Interviewer: What is the target?

Designer: A GCN5-like N-acetyltransferase from Shewanella, or possibly one domain of it.

Interviewer: And the site?

Designer: A patch of helices, strands and loops, contacted mainly by a nanobody's CDR3 loop. Every structure and binding outcome here is computed rather than measured.

Interviewer: The target sequence is MIRKATKADASTVWQIRSQAILRTCSSHYSQEIVSNWSSVPMPDGFADVLVHHGALVFEVQNQLLGFGFVDIEQCRLEALFVSPDCVGKGYGRLIASELLLVAKHAGVKLLTLSSSLNAVKFYQGLGFEAKEETLWVHPLGFEITSVLMAKQLS

The starting nanobody is QVQLQESGGGLVQPGGSLRLSCAASGRTLSAYFVSWFRQAPGKEREFVATAGKGGLPPFYADSVQGRFTVSRDNAKNTVYLQMNSLKPEDTAVYYCAIESPWSNTPEPSYWGQGTQVTVSS

The two are predicted to dock like this:
Amino acid sequence: MIRKATKADASTVWQIRSQAILRTCSSHYSQEIVSNWSSVPMPDGFADVLVHHGALVFEVQNQLLGFGFVDIEQCRLEALFVSPDCVGKGYGRLIASELLLVAKHAGVKLLTLSSSLNAVKFYQGLGFEAKEETLWVHPLGFEITSVLMAKQLS
Amino acid sequence: QVQLQESGGGLVQPGGSLRLSCAASGRTLSAYFVSWFRQAPGKEREFVATAGKGGLPPFYADSVQGRFTVSRDNAKNTVYLQMNSLKPEDTAVYYCAIESPWSNTPEPSYWGQGTQVTVSS
């Protein structure tokens, strides 16, 4: 079941983010990058961010298995993470499909995102097109490569 | 609407100091990583420093380590870059940017308009 996130979901959702990075990005990033990236602590105010953006969570039997949200103002899919315990079950596609509808109904014409290297094929399957590879300095001081992607919604 | 405004730039002699400010509206900076970047004429924009957050220490590019200090004033929704022992090589437009820790990948979400720093005799 997909529902809107509440503030009470914040710590669990952050754990999903950290575990997804730790356990699913290792195929395309060094262990040093993955360890540092996944260990970023939950920021103060993250609960307010979730509610402000109308974040969606995927829940089965009172267990949160994934989340994501769109920043409508930026026309950007800001976050999408699924518990690594549920890999291969199509839950990421299910959440992403709902986020695409949210963006379309909000009037977004072109939706962009930044993809980790391991997720590029996933987003291509949703109709996103890779535009360019970019290198960013993570706030913890390591460099990470991402792929800018876009999908026309109208 | 999110707006980031840098200030405090100017002309300074080598060895001098400046303090840059990045003030925000539309977003509470305490939820974000706040980073400074700079771009010299004809060069790519480069990372300078990230303000610490949630128990994480600040981080600095090698070229500024020991000379620049970044700090936050959450009550003023502002981040500062204290630049000491300035060199001609530090001449650039300085930008602040916020990065969302929750994003799929780390990259700046919003950028300021920049403030010019010129180090020359």
């Amino acid at each position: 079941m997909i529902r809107k996130a509440t503030k009470a979901d914040a710590s669990t959702v952050w754990q999903i983010r950290s575990q997804a990075i730790l356990r699913t990005c290792s195929s395309h990033y060094s262990q040093e990058i993955v360890s540092n990236w996944s260990s970023v602590p939950m920021p103060d105010g993250f609960a307010d961010v979730l509610v402000h953006h109308g974040a969606l969570v995927f829940e089965v039997q009172n267990q949160l298995l994934g989340f994501g949200f769109v920043d409508i103002e930026q026309c950007r899919l800001e976050a999408l993470f699924v518990s690594p315990d549920c890999v291969g079950k199509g839950y990421g596609r299910l959440i992403a499909s709902e986020l695409l509808l949210v963006a379309k109904h909000a009037g977004v014409k072109l939706l962009t995102l930044s993809s980790s290297l391991n997720a590029v094929k996933f987003y291509q399957g949703l109709g996103f097109e890779a535009k360019e590879e970019t290198l960013w300095v993570h706030p913890l001081g390591f460099e990470i490569t991402s792929v800018l992607m876009a999908k026309q919604l109208s | 609407q999110v707006q980031l405004q840098e200030s405090g730039g100017g002309l300074v002699q080598p060895g001098g100091s400046l303090r840059l400010s990045c003030a925000a509206s539309g977003r509470t900076l305490s939820a974000y990583f706040v980073s400074w970047f700079r771009q010299a004429p004809g060069k790519e924009r480069e990372f300078v420093a990230t303000a610490g957050k949630g128990g994480l220490p600040p981080f600095y590019a090698d070229s500024v380590q020991g000379r620049f200090t970044v700090s936050r004033d959450n009550a003023k929704n502002t981040v500062y870059l204290q630049m000491n022992s300035l060199k001609p090589e530090d001449t650039a437009v300085y930008y602040c940017a916020i990065e969302s820790p929750w994003s799929n990948t780390p990259e700046p979400s919003y950028w300021g308009q920049g403030t010019q720093v010129t180090v020359s005799s």

Numbering is sequential along each chain, and all swaps are in the nanobody. Is the first candidate favourable, with phenylalanine 33 to isoleucine, proline 106 to serine and glutamate 107 to aspartate?

Designer: No, it is predicted to be far worse than the start, with no reliable pose. Originally, Phe33 rests on target Val40 and Pro139, Pro106 lies against target Trp37, and Glu107 forms a salt bridge with target Arg76. Smaller side chains may fall short of these partners, but I can't single one out.

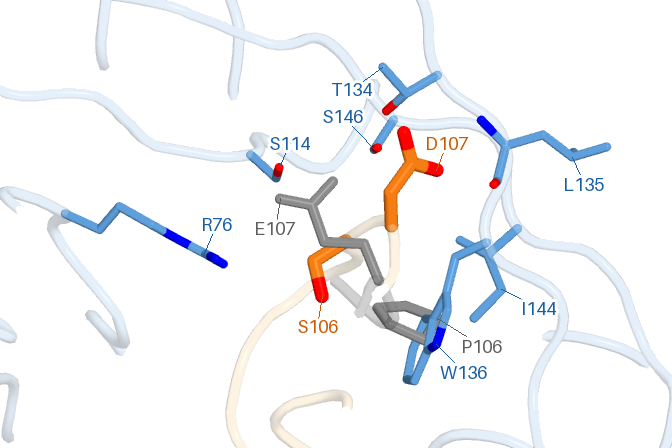
Glutamate 107 to aspartate and proline 106 to serine near target Arg76, Ser114 and Trp136, with old side chains gray, new ones orange and target residues blue. These views use one predicted model apiece and draw its polar contacts as dashes; the discussion ignores those that don't recur across predictions.

Interviewer: Glycine 54 to serine with proline 108 to tryptophan: good idea or bad?

Designer: Bad; predicted binding drops sharply, and the pose is uncertain. Gly54 in CDR2 only grazes target Pro41, while Pro108 in CDR3 sits against target Trp136. Tryptophan there adds bulk and removes proline's backbone constraint, which could disturb the loop.

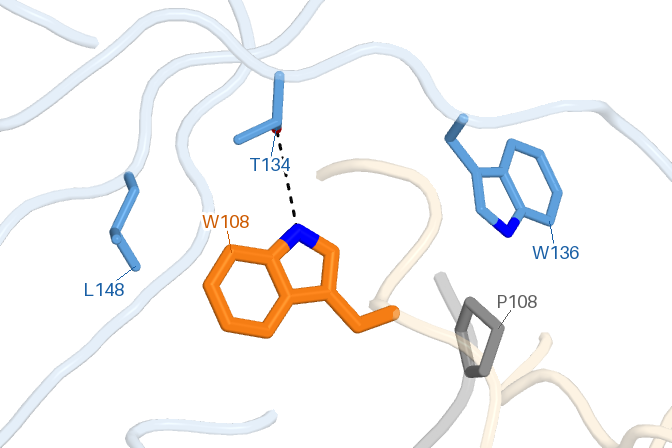
Proline 108 to tryptophan, with target Thr134, Trp136 and Leu148.

Interviewer: What's the likely effect of phenylalanine 59 to isoleucine and tryptophan 102 to leucine?

Designer: Likely a loss in binding, with no dependable placement. Phe59 touches target Gly141, and Trp102 fills a largely hydrophobic pocket formed by target Pro43, Phe46, Val49 and Phe69. Leucine probably leaves part of that pocket empty, though either swap could contribute.

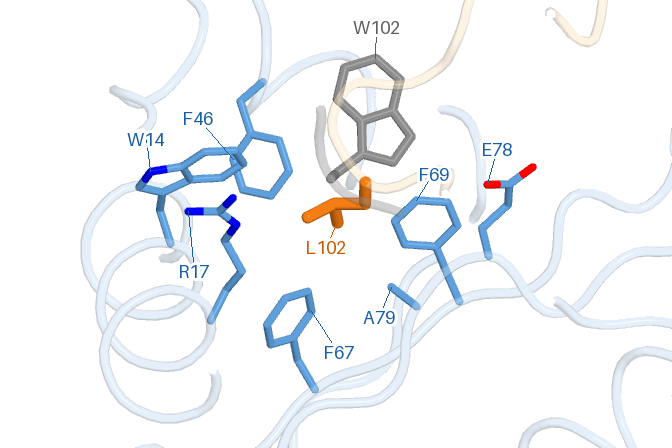
Tryptophan 102 to leucine, with target Phe46, Phe69 and Glu78.

Interviewer: Does the candidate with leucine 56 to tyrosine and serine 103 to glutamine lose affinity?

Designer: Yes, heavily in the prediction, and no convincing pose emerges. Leu56 lies against target Pro41 and Leu140, while Ser103 hydrogen-bonds to target Glu78. Glutamine can make such bonds too, but may be too long for this spot.

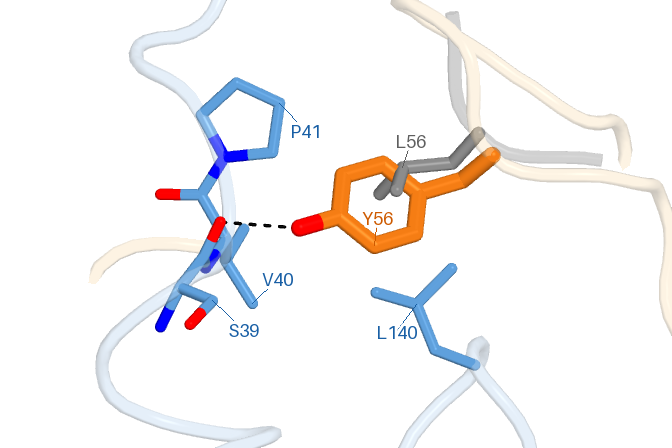
Leucine 56 to tyrosine, with target Val40, Pro41 and Leu140.

Interviewer: Should leucine 56 to methionine with proline 106 to isoleucine be avoided?

Designer: Yes, modelled binding falls steeply, without a trustworthy pose. Methionine keeps position 56 hydrophobic, so I suspect the loss of Pro106 more. Its ring nestles against target Trp37, His138 and Ile144, and probably helps shape CDR3.

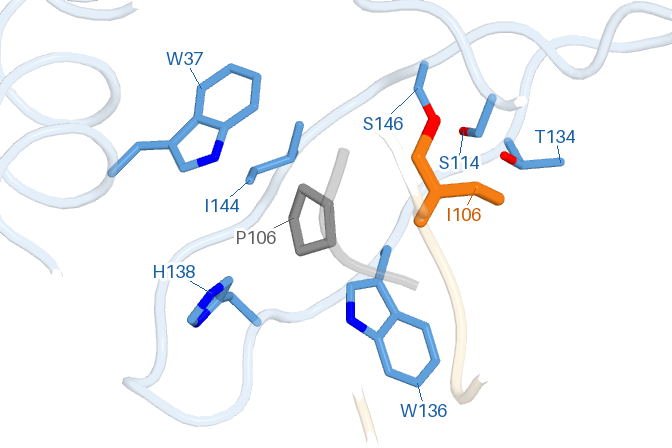
Proline 106 to isoleucine, with target Trp37, His138 and Ile144.

Interviewer: Is phenylalanine 33 to tyrosine with glutamate 99 to glycine favourable?

Designer: It is predicted to be neutral, so the start remains the current lead. Tyr33 keeps the aromatic contact with target Val40 and Pro139, while Gly99 gives up glutamate's contact with Pro139. Nearby, binder Pro101 gains target Trp14, and binder Trp102 loses target Glu78. Glutamate seems dispensable at 99.

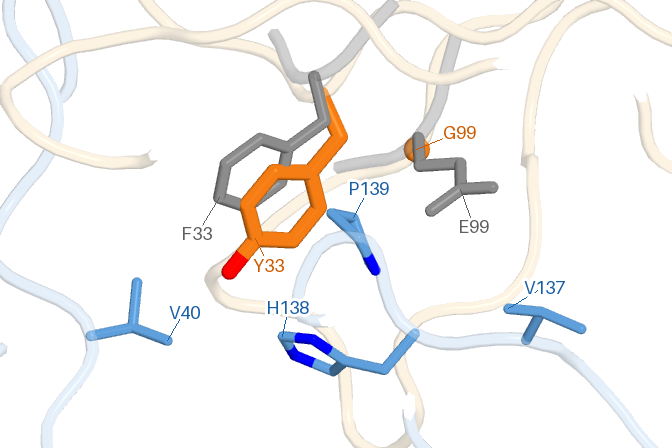
Phenylalanine 33 to tyrosine and glutamate 99 to glycine, with target Val40, His138 and Pro139.

Interviewer: Serine 100 to arginine plus serine 109 to alanine: good idea or bad?

Designer: Bad; computed binding drops. Arg100 turns serine's hydrogen bond with target Glu78 into a salt bridge, but brings positive charge near target Arg76. Position 109 loses its backbone hydrogen bond to target Gln74, and binder Arg27 loses its salt bridge to target Glu73. Those costs may outweigh the gain.

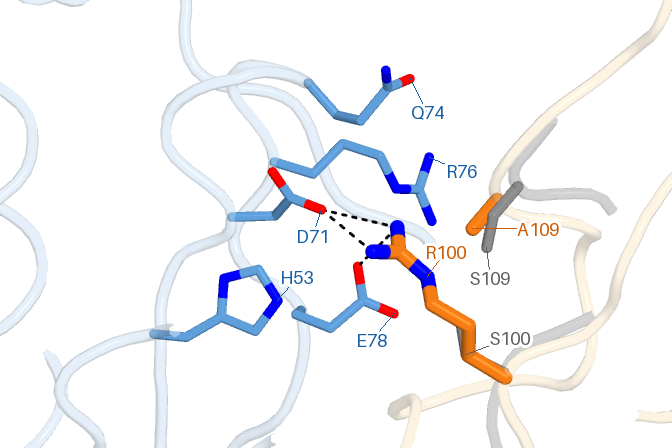
Serine 100 to arginine and serine 109 to alanine, with target Gln74, Arg76 and Glu78.

Interviewer: What's the likely effect of asparagine 104 to aspartate and serine 109 to glycine?

Designer: Likely a large loss, with the pose unresolved. Asn104 pairs backbone to backbone with target Glu78 and hydrogen-bonds to target Tyr123 and the Leu80 backbone. Aspartate removes the side-chain donor and adds negative charge near Glu78. Glycine might also loosen the loop where it meets target Gln74.

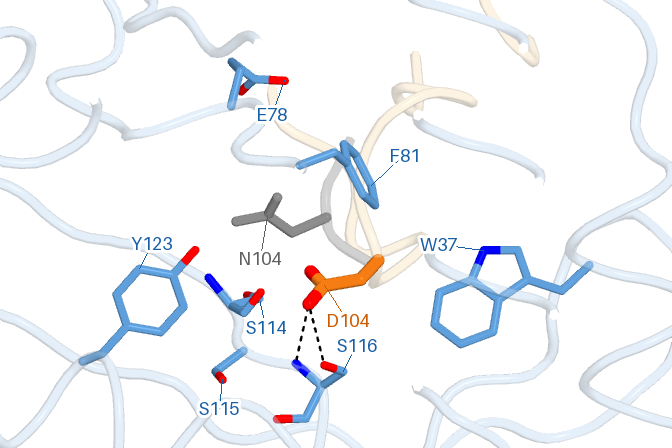
Asparagine 104 to aspartate, with target Glu78, Ser114 and Tyr123.

Interviewer: Do proline 106 to valine and proline 108 to leucine cost affinity?

Designer: Yes, a great deal is predicted to go, along with any reliable pose. The prolines sit against target Trp37 and Trp136, respectively. Both replacements are hydrophobic, which suggests that ring shape or backbone stiffness matters more than greasiness alone.

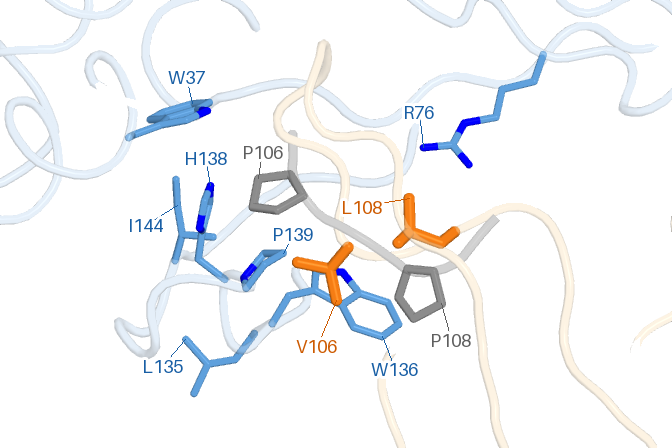
Proline 106 to valine and proline 108 to leucine, laid onto the earlier design's pose, with target Trp37, Trp136 and His138.

Interviewer: Should glycine 54 to serine with threonine 105 to valine be avoided?

Designer: No, it boosts predicted binding and becomes the current lead. Ser54 adds a hydrogen bond to target Asp44. Val105 loses threonine's bond to target Ser114 but still fits against it and reaches target Trp37, a plausible partner for a nonpolar group. Binder Glu99 also gains a bond to target His138. The credit is shared, though Ser54's presence here casts suspicion on Trp108 in the earlier pairing.

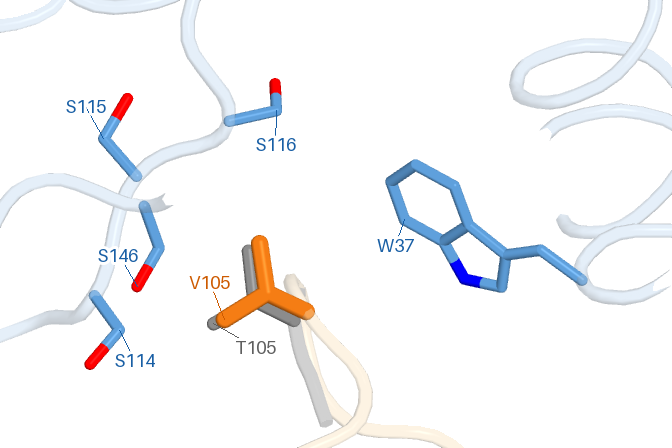
Threonine 105 to valine, with target Trp37, Ser114, Ser116 and Ser146.

Interviewer: Is alanine 31 to tyrosine with phenylalanine 59 to tryptophan favourable?

Designer: Yes, the prediction is favourable, and this is now the current lead. Ala31 in CDR1 hardly reaches the target, whereas tyrosine lies along target Asp44, Gly45 and Val49 and hydrogen-bonds to Asp48. Trp59 keeps the contact Phe59 has with target Pro139. The new contacts point to Tyr31, although it isn't tested alone.

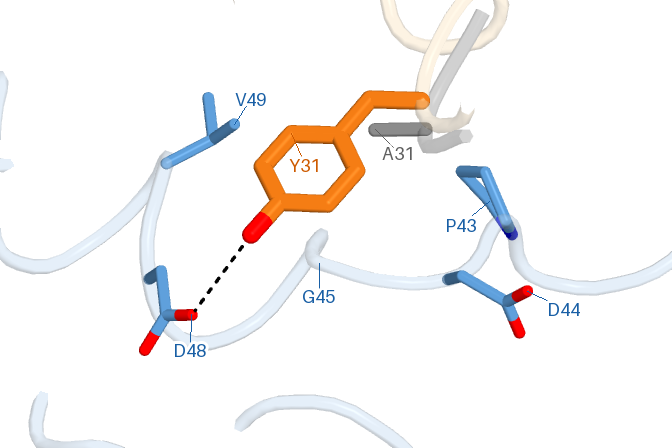
Alanine 31 to tyrosine, with target Asp44, Gly45, Asp48 and Val49.

Interviewer: Serine 100 to histidine and proline 108 to leucine: good idea or bad?

Designer: Bad; modelled binding is far below the current lead's. His100 retains the hydrogen bond to target Glu78, but Leu108 leaves target Trp136 for Arg76 and Ser114. Binder Glu99 loses its bond to target His138, and binder Pro106 loses target Phe142. I infer that the loop sits differently without Pro108.

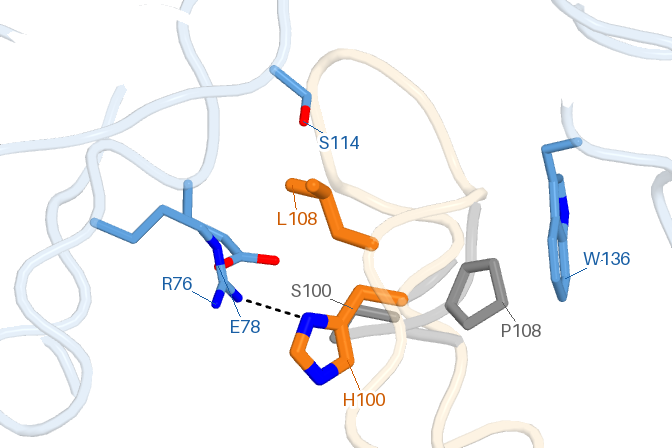
Proline 108 to leucine and serine 100 to histidine, with target Arg76, Glu78, Ser114 and Trp136.

Interviewer: What's the likely effect of tryptophan 102 to phenylalanine and glutamate 107 to isoleucine?

Designer: Likely a severe loss, with no credible pose. Phenylalanine is aromatic but may underfill Trp102's pocket. In the current lead, Glu107 rests on target Trp136 and hydrogen-bonds to target Ser114 and Ser146, bonds an isoleucine side chain cannot make. Either could be responsible.

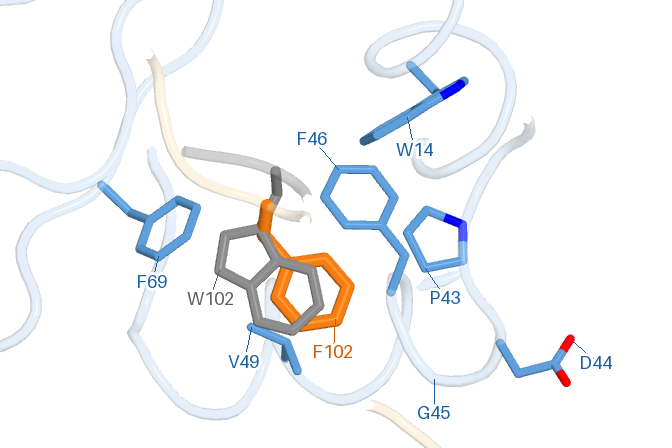
Tryptophan 102 to phenylalanine, with target Pro43, Phe46, Val49 and Phe69.

Interviewer: Does the candidate with lysine 53 to serine and glutamate 99 to threonine lose affinity?

Designer: No, it gains predicted affinity and takes over as the current lead. Lys53 only brushes target Pro43 and Asp44, and serine makes no lasting contact here. Thr99 trades the bond with target His138 for contact with Pro139, which binder Phe33 also regains. A compact, uncharged residue may suit that proline, but the contacts don't fully explain the gain.

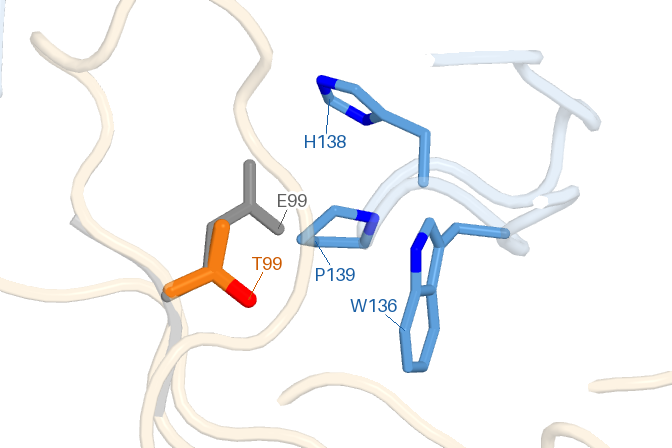
Glutamate 99 to threonine, with target Trp136, His138 and Pro139.

Interviewer: Should glycine 52 to leucine, leucine 56 to serine and serine 100 to arginine be avoided?

Designer: No, together they improve computed binding and form the new current lead. Leu52 reaches target Pro41 and Leu140, where glycine offers nothing, apparently taking over from Leu56; Ser56 touches only Pro41. Arg100 again forms a salt bridge with target Glu78, close to target Arg76. Arginine there appears in both a loss and a gain, so its own effect is unclear.

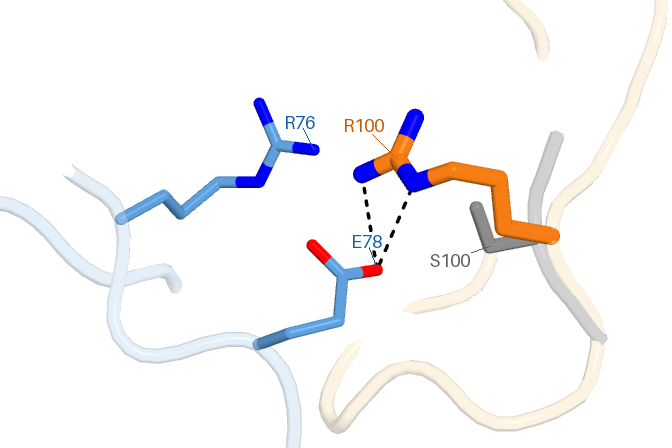
Serine 100 to arginine, with target Arg76 and Glu78.

Interviewer: Is serine 56 to tyrosine with serine 103 to asparagine favourable?

Designer: Neither favourable nor harmful in the prediction, so the current lead stays. Tyr56 touches target Pro41 as serine does, and Asn103 keeps the hydrogen bonds to target Glu78's side chain and backbone. That hints that glutamine is the problem in the earlier Tyr56 candidate, though the surrounding residues now differ.

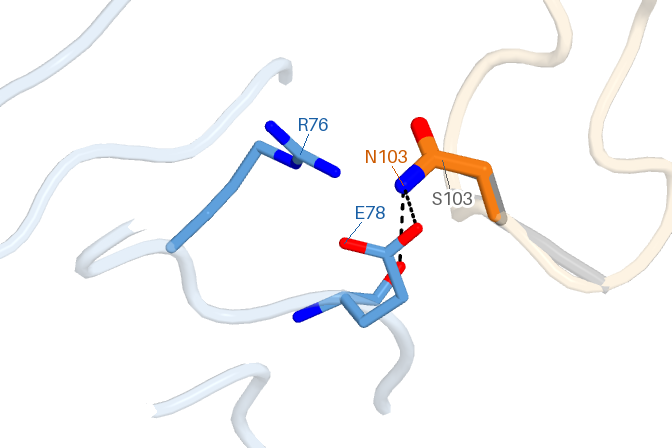
Serine 103 to asparagine, with target Arg76 and Glu78.

Interviewer: Which design is best overall?

Designer: The current lead, predicted to bind far better than the start, with a confidently modelled interface. It carries Tyr31, Leu52, Ser53, Ser54, Ser56, Trp59, Thr99, Arg100 and Val105.

Its sequence is QVQLQESGGGLVQPGGSLRLSCAASGRTLSYYFVSWFRQAPGKEREFVATALSSGSPPWYADSVQGRFTVSRDNAKNTVYLQMNSLKPEDTAVYYCAITRPWSNVPEPSYWGQGTQVTVSS

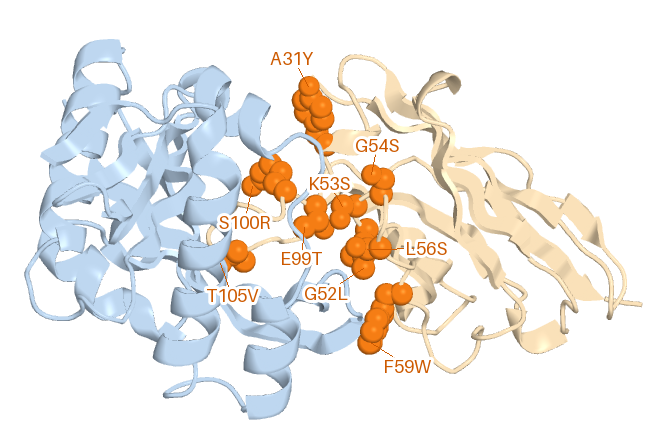
The whole final complex, with the target pale blue, the binder pale orange and side chains that differ from the start as orange spheres.

Interviewer: So what does this target want from a binder?

Designer: The predictions favour a well-preserved CDR3 core. Trp102 fills the pocket by target Phe46 and Phe69, a short polar residue at 103 bonds to target Glu78, and neutral Asn104 bonds to target Leu80 and Tyr123. Val105 fits beside target Ser114, while Pro106, Glu107 and Pro108 follow the surface around target Trp136.

Around that core, they favour Tyr31 reaching target Asp48, Ser54 bonding to target Asp44, aromatics at 33 and 59 and a compact residue at 99 along target Pro139 and Leu140, and a leucine in CDR2 covering target Pro41.

They argue against shrinking Trp102, charging 104, putting glutamine at 103, or replacing Pro106, Glu107 or Pro108. Every candidate combines swaps, so these preferences for individual positions remain inferences.